Target, the C-terminal domain of a Bradyrhizobium TetR/AcrR family transcriptional regulator: MFRKYRFRDRLEALIRRHLEVFVSDTDLCRLFIAEVRGASDYEGSAIREMNRRYTSVLIRIVKDAVKTGEVRPDVNPKLLRDVLFGAIEHLAWRYVNGRGQLRVAQTARELAAMLAIGICVDG

Starting design, a 77-residue minibinder: MSLFYSEDNREEVREELREIYEAFRALLRELFRAGQEELAERFVEFFGELISILPGDEEAEEFEREMREVIERLRRE

The two are predicted to dock like this:
């Protein structure tokens, strides 16, 4: 089934919308990211487990995009998930802690472009 | 509308959503046990926005509906 937009454009929208959600409630975002980054694994955090399962949806999406020919078959889906959400979380973390500006639309565009060069077939 | 969702992977996404829902129910129970009902409501809205991105709006609406039902049950307990 054809998508209306290129994979790169959908990736950009994914990044932009996640950043928008995170900056929409800075106190809650700070709590969420702090729990995701928890220093100890002996206390199973419901937030960390929920985030792990949520971000794993991207792994499925990437595997599907390999099958459709949108993404190169040598891309590691789990690594892409970690890179993508790691970048999103880090950028949001800096902003919600008052450590600089976050140009959401521009950042999403630049990050998606950078990733697409590395992962998309004829991006 | 889903950015990446297709009819071919709908069953697998649904299974992953079920696991997300179970983890979120556990979060809500923890927050209620700690007396944090307002925080629980804020988390439902926050995570519903995330689900609207992956996998999509229909799934987010279902998530919010189901989690609000959980909250109502926890209030009665």
């Amino acid at each position: 089934m054809f998508r209306k937009y290129r994979f790169r454009d959908r990736l950009e929208a994914l990044i932009r919308r996640h950043l928008e959600v995170f900056v929409s409630d800075t106190d809650l975002c700070r709590l969420f990211i702090a729990e995701v980054r928890g220093a100890s694994d002996y206390e199973g955090s419901a937030i960390r487990e929920m985030n792990r399962r949520y971000t794993s949806v991207l792994i499925r999406i990437v595997k599907d995009a390999v099958k459709t020919g949108e993404v190169r078959p040598d891309v590691n889906p789990k690594l892409l998930r970690d890179v993508l959400f790691g970048a999103i979380e880090h950028l949001a973390w800096r902003y919600v802690n008052g450590r600089g500006q976050l140009r959401v639309a521009q950042t999403a565009r630049e990050l998606a472009a950078m990733l697409a060069i590395g992962i998309c077939v004829d991006g | 509308m889903s950015l990446f969702y297709s009819e071919d992977n709908r069953e697998e996404v649904r299974e992953e959503l079920r696991e997300i829902y179970e983890a979120f129910r556990a979060l809500l129970r923890e927050l209620f046990r700690a007396g944090q009902e307002e925080l629980a409501e804020r988390f439902v809205e926050f995570f519903g926005e995330l689900i609207s991105i992956l996998p999509g709006d229909e799934e987010a609406e279902e998530f919010e509906r189901e989690m609000r039902e959980v909250i109502e049950r926890l209030r009665r307990e």

The site is a largely helical surface of the target. Its nonpolar and aromatic residues include Leu14, Val21, Phe22, Leu28, Leu31, Phe32, Met50 and Tyr54, bordered by charged ones such as Arg17, Asp25, Arg53 and Arg60. The binder meets it with an N-terminal loop and its first two helices. All structures and binding effects here are computed predictions, not experimental findings.

## Mutant 1: R42Y+I53T

If the binder is given R42Y+I53T, it is predicted to bind far worse. In the starting design, Arg42 forms a salt bridge with target Asp25, and Ile53 rests against target Leu14, Arg17 and His18. Tyrosine lacks the charge, and threonine is smaller and more polar. The mutant has no reliable pose, so new contacts cannot be assessed.

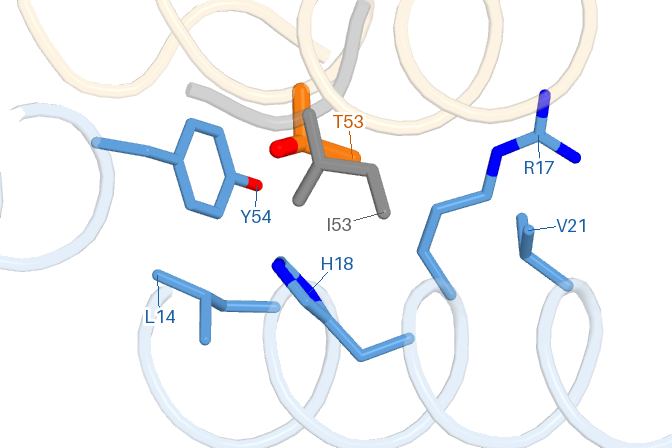
I53T near target Leu14, Arg17 and His18, with the old side chain in gray, the new one in orange and target residues in blue. Throughout, dashed lines are the polar contacts of just the one model drawn; the text goes by what most predictions agree on, which may be fewer bonds.

## Mutant 2: L3M+F46I

L3M+F46I appears to impair predicted binding. In the binder's loop, Met3 keeps the backbone hydrogen bond to target Arg10 but leaves Leu14. In helix 2, Phe46 touches target Val21, Phe22, Leu28 and Phe32, whereas Ile46 misses both phenylalanines. The lost aromatic packing is a plausible cause, though either mutation could contribute.

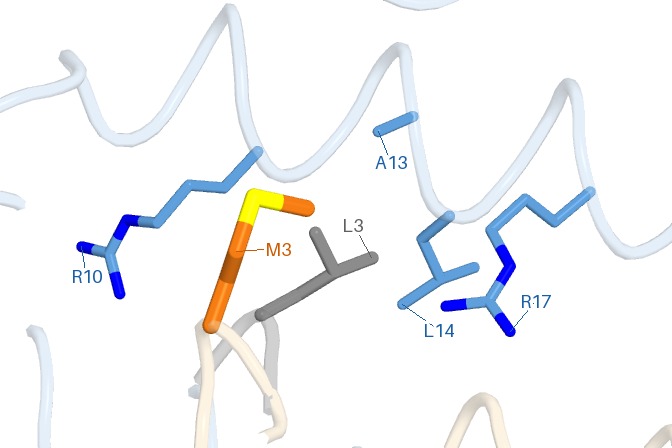
L3M beside target Arg10, Ala13 and Leu14.

## Mutant 3: R42K+F46I

The R42K+F46I variant is expected to lose affinity. Binder Lys42 preserves both the salt bridge to target Asp25 and the contact with Leu28, while Ile46 again falls short of target Phe22 and Phe32. The repeated loss suggests that this patch needs the reach of a ring. The starting sequence remains the working design.

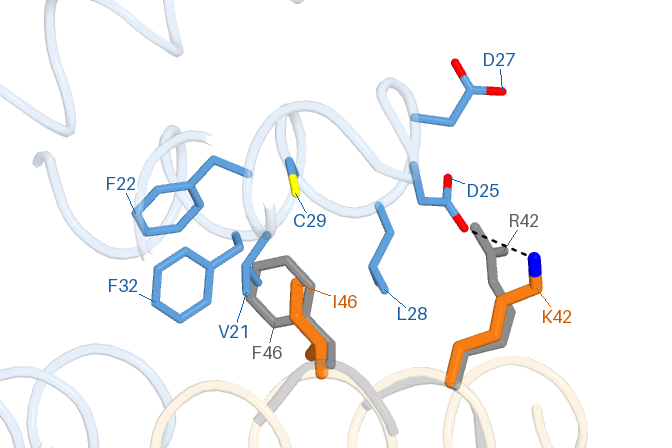
F46I and R42K among target Phe22, Asp25, Leu28 and Phe32.

## Mutant 4: L50R+L54E

For L50R+L54E, the computed call is far worse. Binder Leu50 ordinarily sits against target Val21, Phe22 and Tyr54, and binder Leu54 against Leu14, His18 and Tyr54. The mutant yields no trustworthy pose, probably because charged groups are costly to bury on this mostly nonpolar surface.

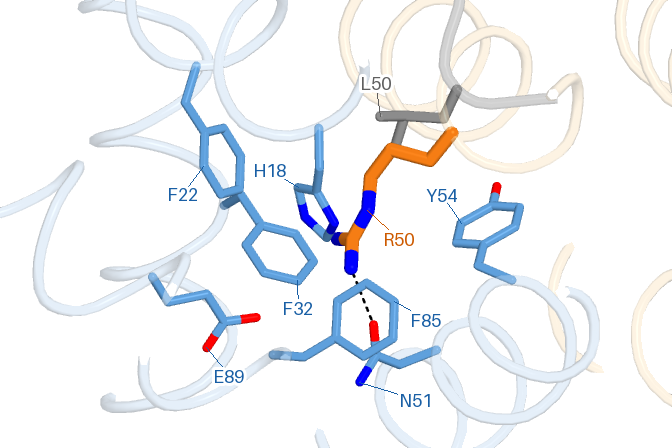
L50R near target His18, Phe22 and Tyr54.

## Mutant 5: R10P+E49K

Against the target, R10P+E49K makes for a better predicted binder and becomes the working design. Binder position 10, in helix 1, has no lasting target contact as either residue, and Lys49 touches target Val21 just as glutamate does. Binder Ser6 gains a hydrogen bond to target Asp64. Proline may help set the course of the preceding loop, but the local contacts do not explain the gain.

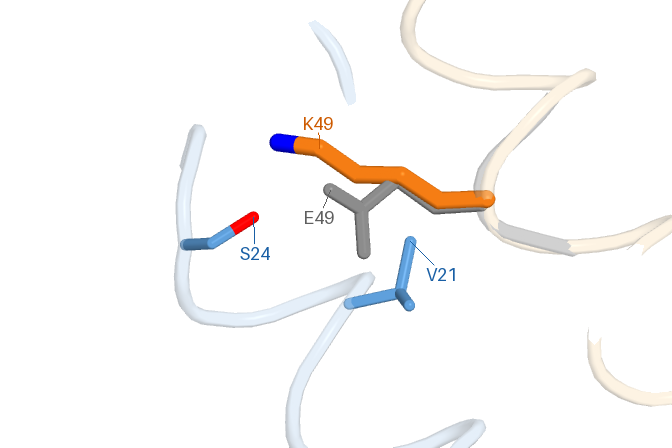
E49K beside target Val21 and Ser24.

## Mutant 6: F4L+F46Y

F4L+F46Y receives an unfavorable binding prediction. Binder Leu4 retains target Arg10, Leu14 and Ile61 but loses Phe7. Tyr46 hydrogen-bonds to the backbone of target Phe22 and reaches Asp25 and Cys29, yet both it and binder Phe47 lose Phe32. The new hydrogen bond apparently does not offset the aromatic contacts lost across the two sites.

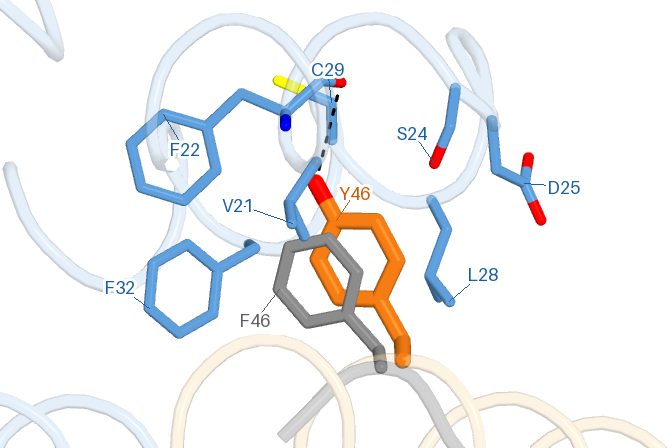
F46Y among target Phe22, Asp25, Cys29 and Phe32.

## Mutant 7: E12K+L54E

If the binder is given E12K+L54E, it will likely bind worse in the model. Binder Lys12 still touches target Arg60, now with a like charge. Glu54 abandons target Leu14, His18 and Tyr54 for Phe2, and the whole pose shifts. This may reflect a carboxylate avoiding burial, although the charge reversal could also matter.

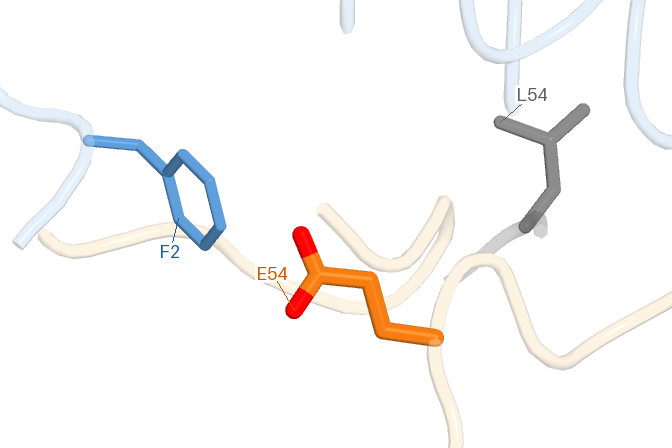
L54E near target Phe2, with the old binder laid onto the new pose.

## Mutant 8: E16T+L54I

E16T+L54I appears to weaken modelled binding. Binder Glu16, in helix 1, forms a salt bridge with target Arg60 and lies against Val57. The short, neutral threonine only grazes target Arg53 and Val57. Ile54 keeps the leucine's contacts and adds target Val57, so the missing salt bridge is the likelier explanation.

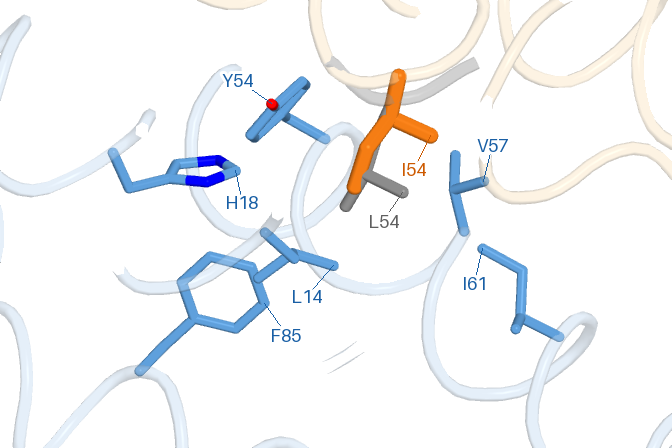
L54I among target Leu14, His18, Tyr54 and Val57.

## Mutant 9: E30P+I51Y

The E30P+I51Y variant is predicted to lose much of its affinity. Binder Ile51 only brushes target Tyr54, while Tyr51 presses against Met50 and Tyr54 and hydrogen-bonds to the Asn51 backbone. Pro30 loses a faint contact with target Ala46, and binder Glu12 and Glu16 no longer pack against Arg60. Proline may distort helix 1, or the bulky tyrosine may crowd the interface.

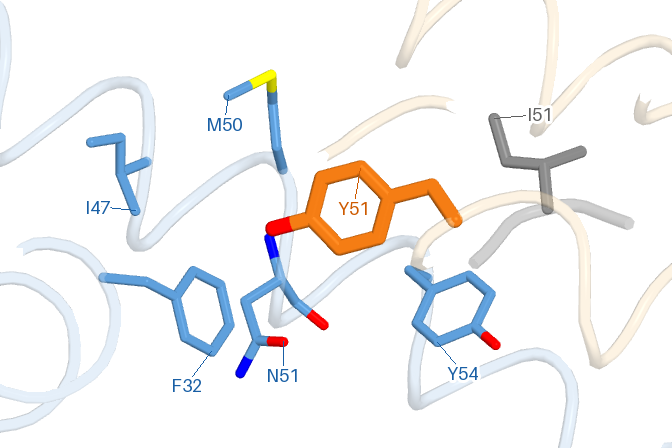
I51Y beside target Met50, Asn51 and Tyr54.

## Mutant 10: Y5P+F24M

For Y5P+F24M, the computed call is better, and both mutations join the working design. Binder Tyr5 has no steady target contact, while Pro5 lightly touches target Arg3 and Arg10. Met24 keeps the phenylalanine's contact with target Met50, which binder Phe63 in helix 3 now also reaches. Binder Glu19 gains a salt bridge to target Arg53. A stiffer loop or a more pliable side chain at 24 could be responsible.

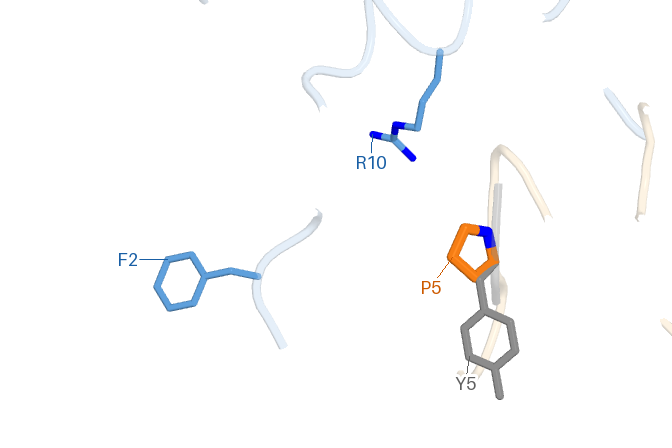
Y5P near target Phe2 and Arg10.

## Mutant 11: I20L+I53V

Against the target, I20L+I53V makes for a worse predicted binder. Leu20 in helix 1 reproduces the isoleucine's contacts with target Met50, Arg53 and Tyr54. Val53, a carbon shorter than isoleucine, holds target Leu14 and Arg17 but loses His18. Binder position 53 therefore seems to need its full length.

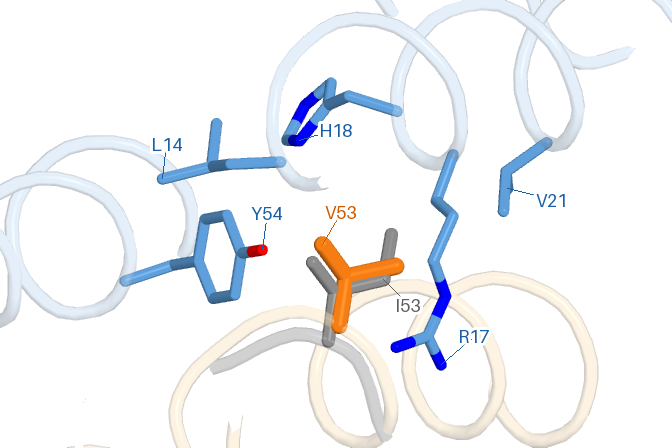
I53V beside target Leu14, Arg17 and His18.

## Mutant 12: I20L+I71V

I20L+I71V is predicted to be roughly neutral for binding and is not carried forward. Binder Leu20 again keeps target Met50, Arg53 and Tyr54, and position 71 in helix 3 stays clear of the target. Leucine thus looks tolerable at 20, which strengthens the case against I53V in the previous mutant.

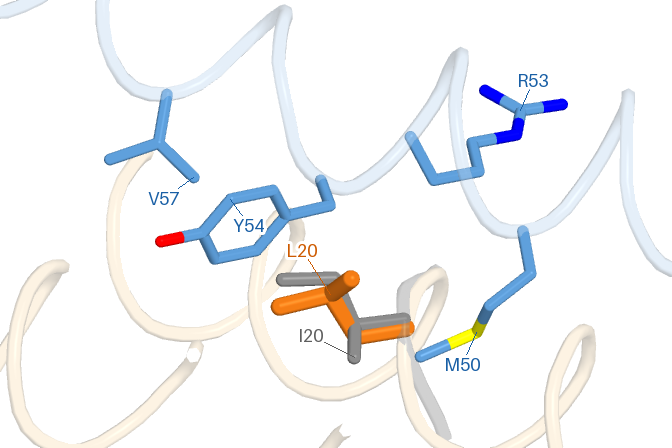
I20L among target Met50, Arg53 and Tyr54.

## Mutant 13: E12Q+A34R

If the binder is given E12Q+A34R, it is expected to bind about the same, so the working design stands. Binder Gln12 keeps the contact with target Arg60 without a charge. Arg34 reaches a salt bridge with target Glu43 where alanine makes no steady contact. Binder Glu30 also ends up close to Glu43, and that repulsion may cancel the benefit.

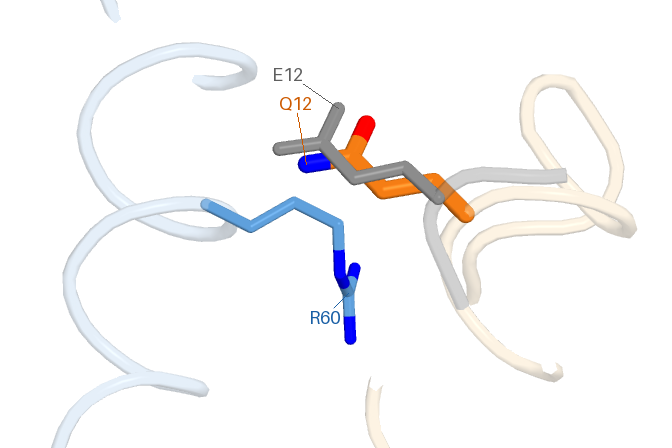
E12Q beside target Arg60.

## Mutant 14: I20L+L39F

I20L+L39F appears to reduce predicted affinity. At the start of helix 2, Phe39 adds target Leu28 to the leucine's contact with Leu31. However, binder Leu20 now keeps only target Tyr54, and binder Glu16 leaves Val57. Since Leu20 holds its contacts in the earlier mutants, the larger ring may be disturbing how helix 1 sits.

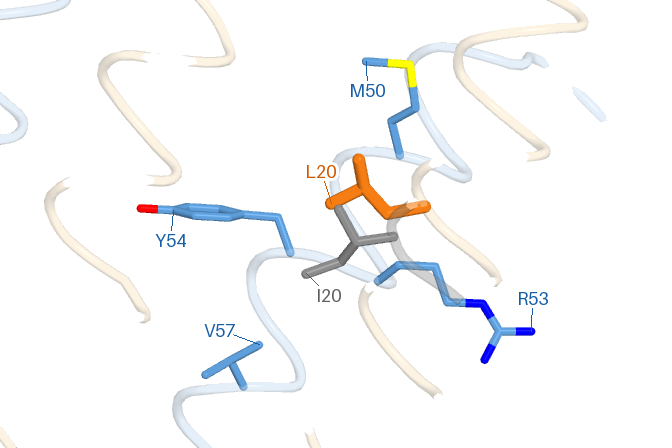
I20L near target Met50, Arg53, Tyr54 and Val57.

## Mutant 15: K49A+P55F

The K49A+P55F variant is predicted to gain affinity and becomes the working design. Binder Ala49 still touches target Val21, so that contact needs no long side chain. Phe55 reaches target Val57, where proline has no steady contact, and binder Leu50 picks up target His18 as binder Leu54 loses it. The added nonpolar packing may help, as may two residues that suit a helix, but their effects are not separated.

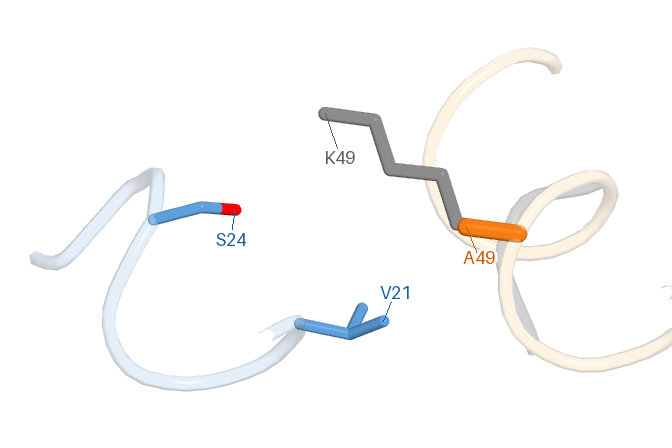
K49A beside target Val21 and Ser24.

## Mutant 16: L3A+L50Q

For L3A+L50Q, the computed call is far worse. Binder Ala3 loses target Ala13 and Leu14 and only skims Arg10. Gln50 keeps target His18 and Tyr54 but gives up Val21, Phe22 and the backbone hydrogen bond to Tyr54. Together with the arginine mutant, this suggests that binder position 50 needs a hydrophobic side chain, though shortening Leu3 may also cost.

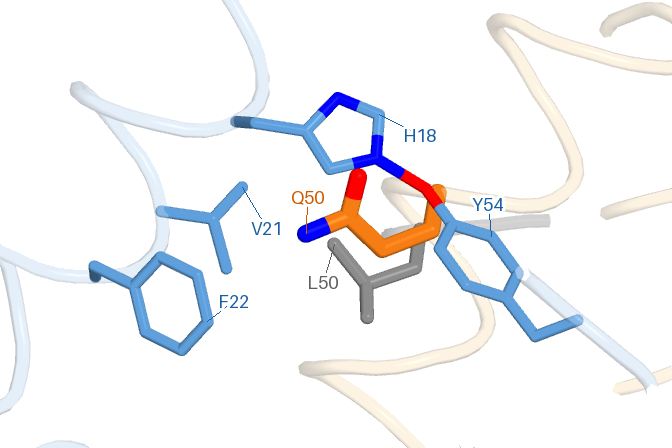
L50Q among target His18, Val21, Phe22 and Tyr54.

## Mutant 17: E16P+L54D

Against the target, E16P+L54D makes for a much worse predicted binder. Pro16 loses the salt bridge to target Arg60 and the contact with Val57, and may bend helix 1. Binder Asp54 hydrogen-bonds to target Tyr54 but leaves Leu14. As with glutamate there, an acid seems a poor substitute for leucine, although the proline could account for much of the drop.

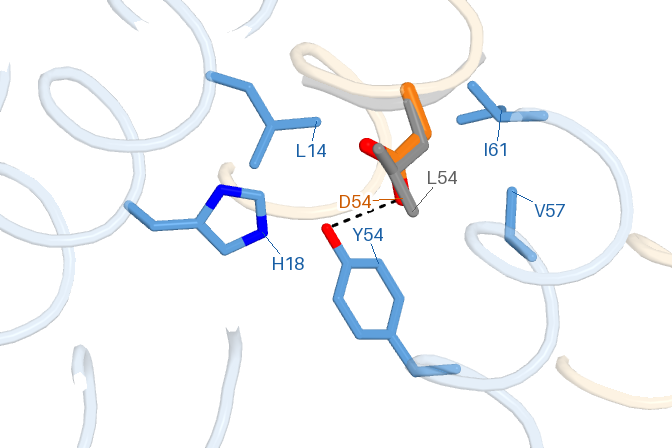
L54D near target Leu14, Tyr54 and Val57.

## Mutant 18: N9L+F47L

N9L+F47L receives a strongly unfavorable binding prediction. Leucine at binder position 9 cannot make the asparagine's hydrogen bond to target Asp64. Leu47 keeps target Met50 and touches Tyr54 but loses Phe32. The pose shifts, and binder Leu3 and Phe4 lose contacts, suggesting that one or both replaced residues help hold the binder in register.

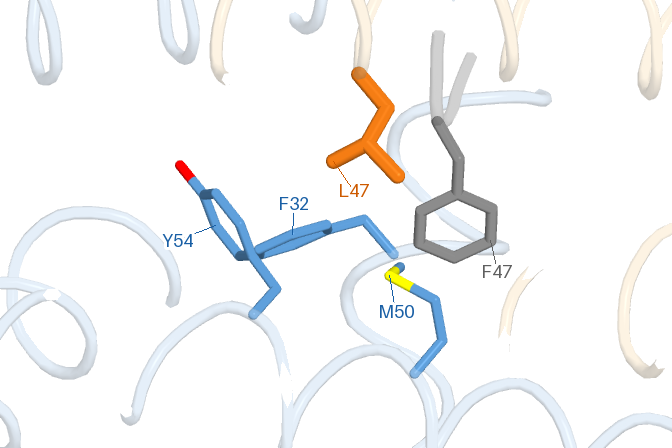
F47L among target Phe32, Met50 and Tyr54.

## What the target wants

The best design is mutant 15, which differs from the start by Y5P+R10P+F24M+E49A+P55F and is predicted to bind far better, with a confidently modelled interface.

Final design: MSLFPSEDNPEEVREELREIYEAMRALLRELFRAGQEELAERFVEFFGALISILFGDEEAEEFEREMREVIERLRRE

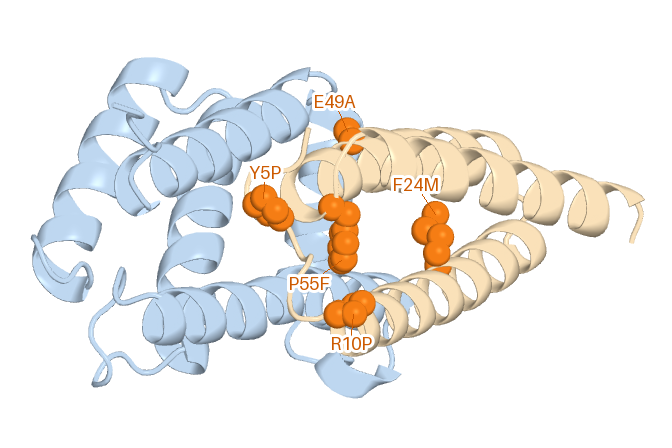
The final complex, with the target in pale blue, the binder in pale orange and side chains that differ from the start as orange spheres.

The predictions favor a hydrophobic face on binder helix 2. Phenylalanines at 43, 46 and 47 gather around target Phe32, while Leu50, Ile53 and Leu54 cover the stretch formed by target Leu14, His18, Val21, Phe22 and Tyr54. In helix 1, isoleucine or leucine at 20 and methionine at 24 meet target Met50. Binder Leu3 and Phe4 extend the packing toward target Ala13 and Phe7.

Around that core, the favored design keeps complementary polar groups: binder Glu16 to target Arg60, Glu19 to Arg53, Arg42 to Asp25 and Asn9 to Asp64. Its gains come with changes at the margins, including prolines at binder positions 5 and 10, alanine at 49 and phenylalanine at 55.

The predictions argue against polar or charged residues at binder positions 50 and 54, smaller side chains at 46, 47 and 53, extra bulk at 39 and 51, and proline at 16 or 30. Because the mutations are all tested in pairs, these preferences are inferences, firmest where a pattern repeats.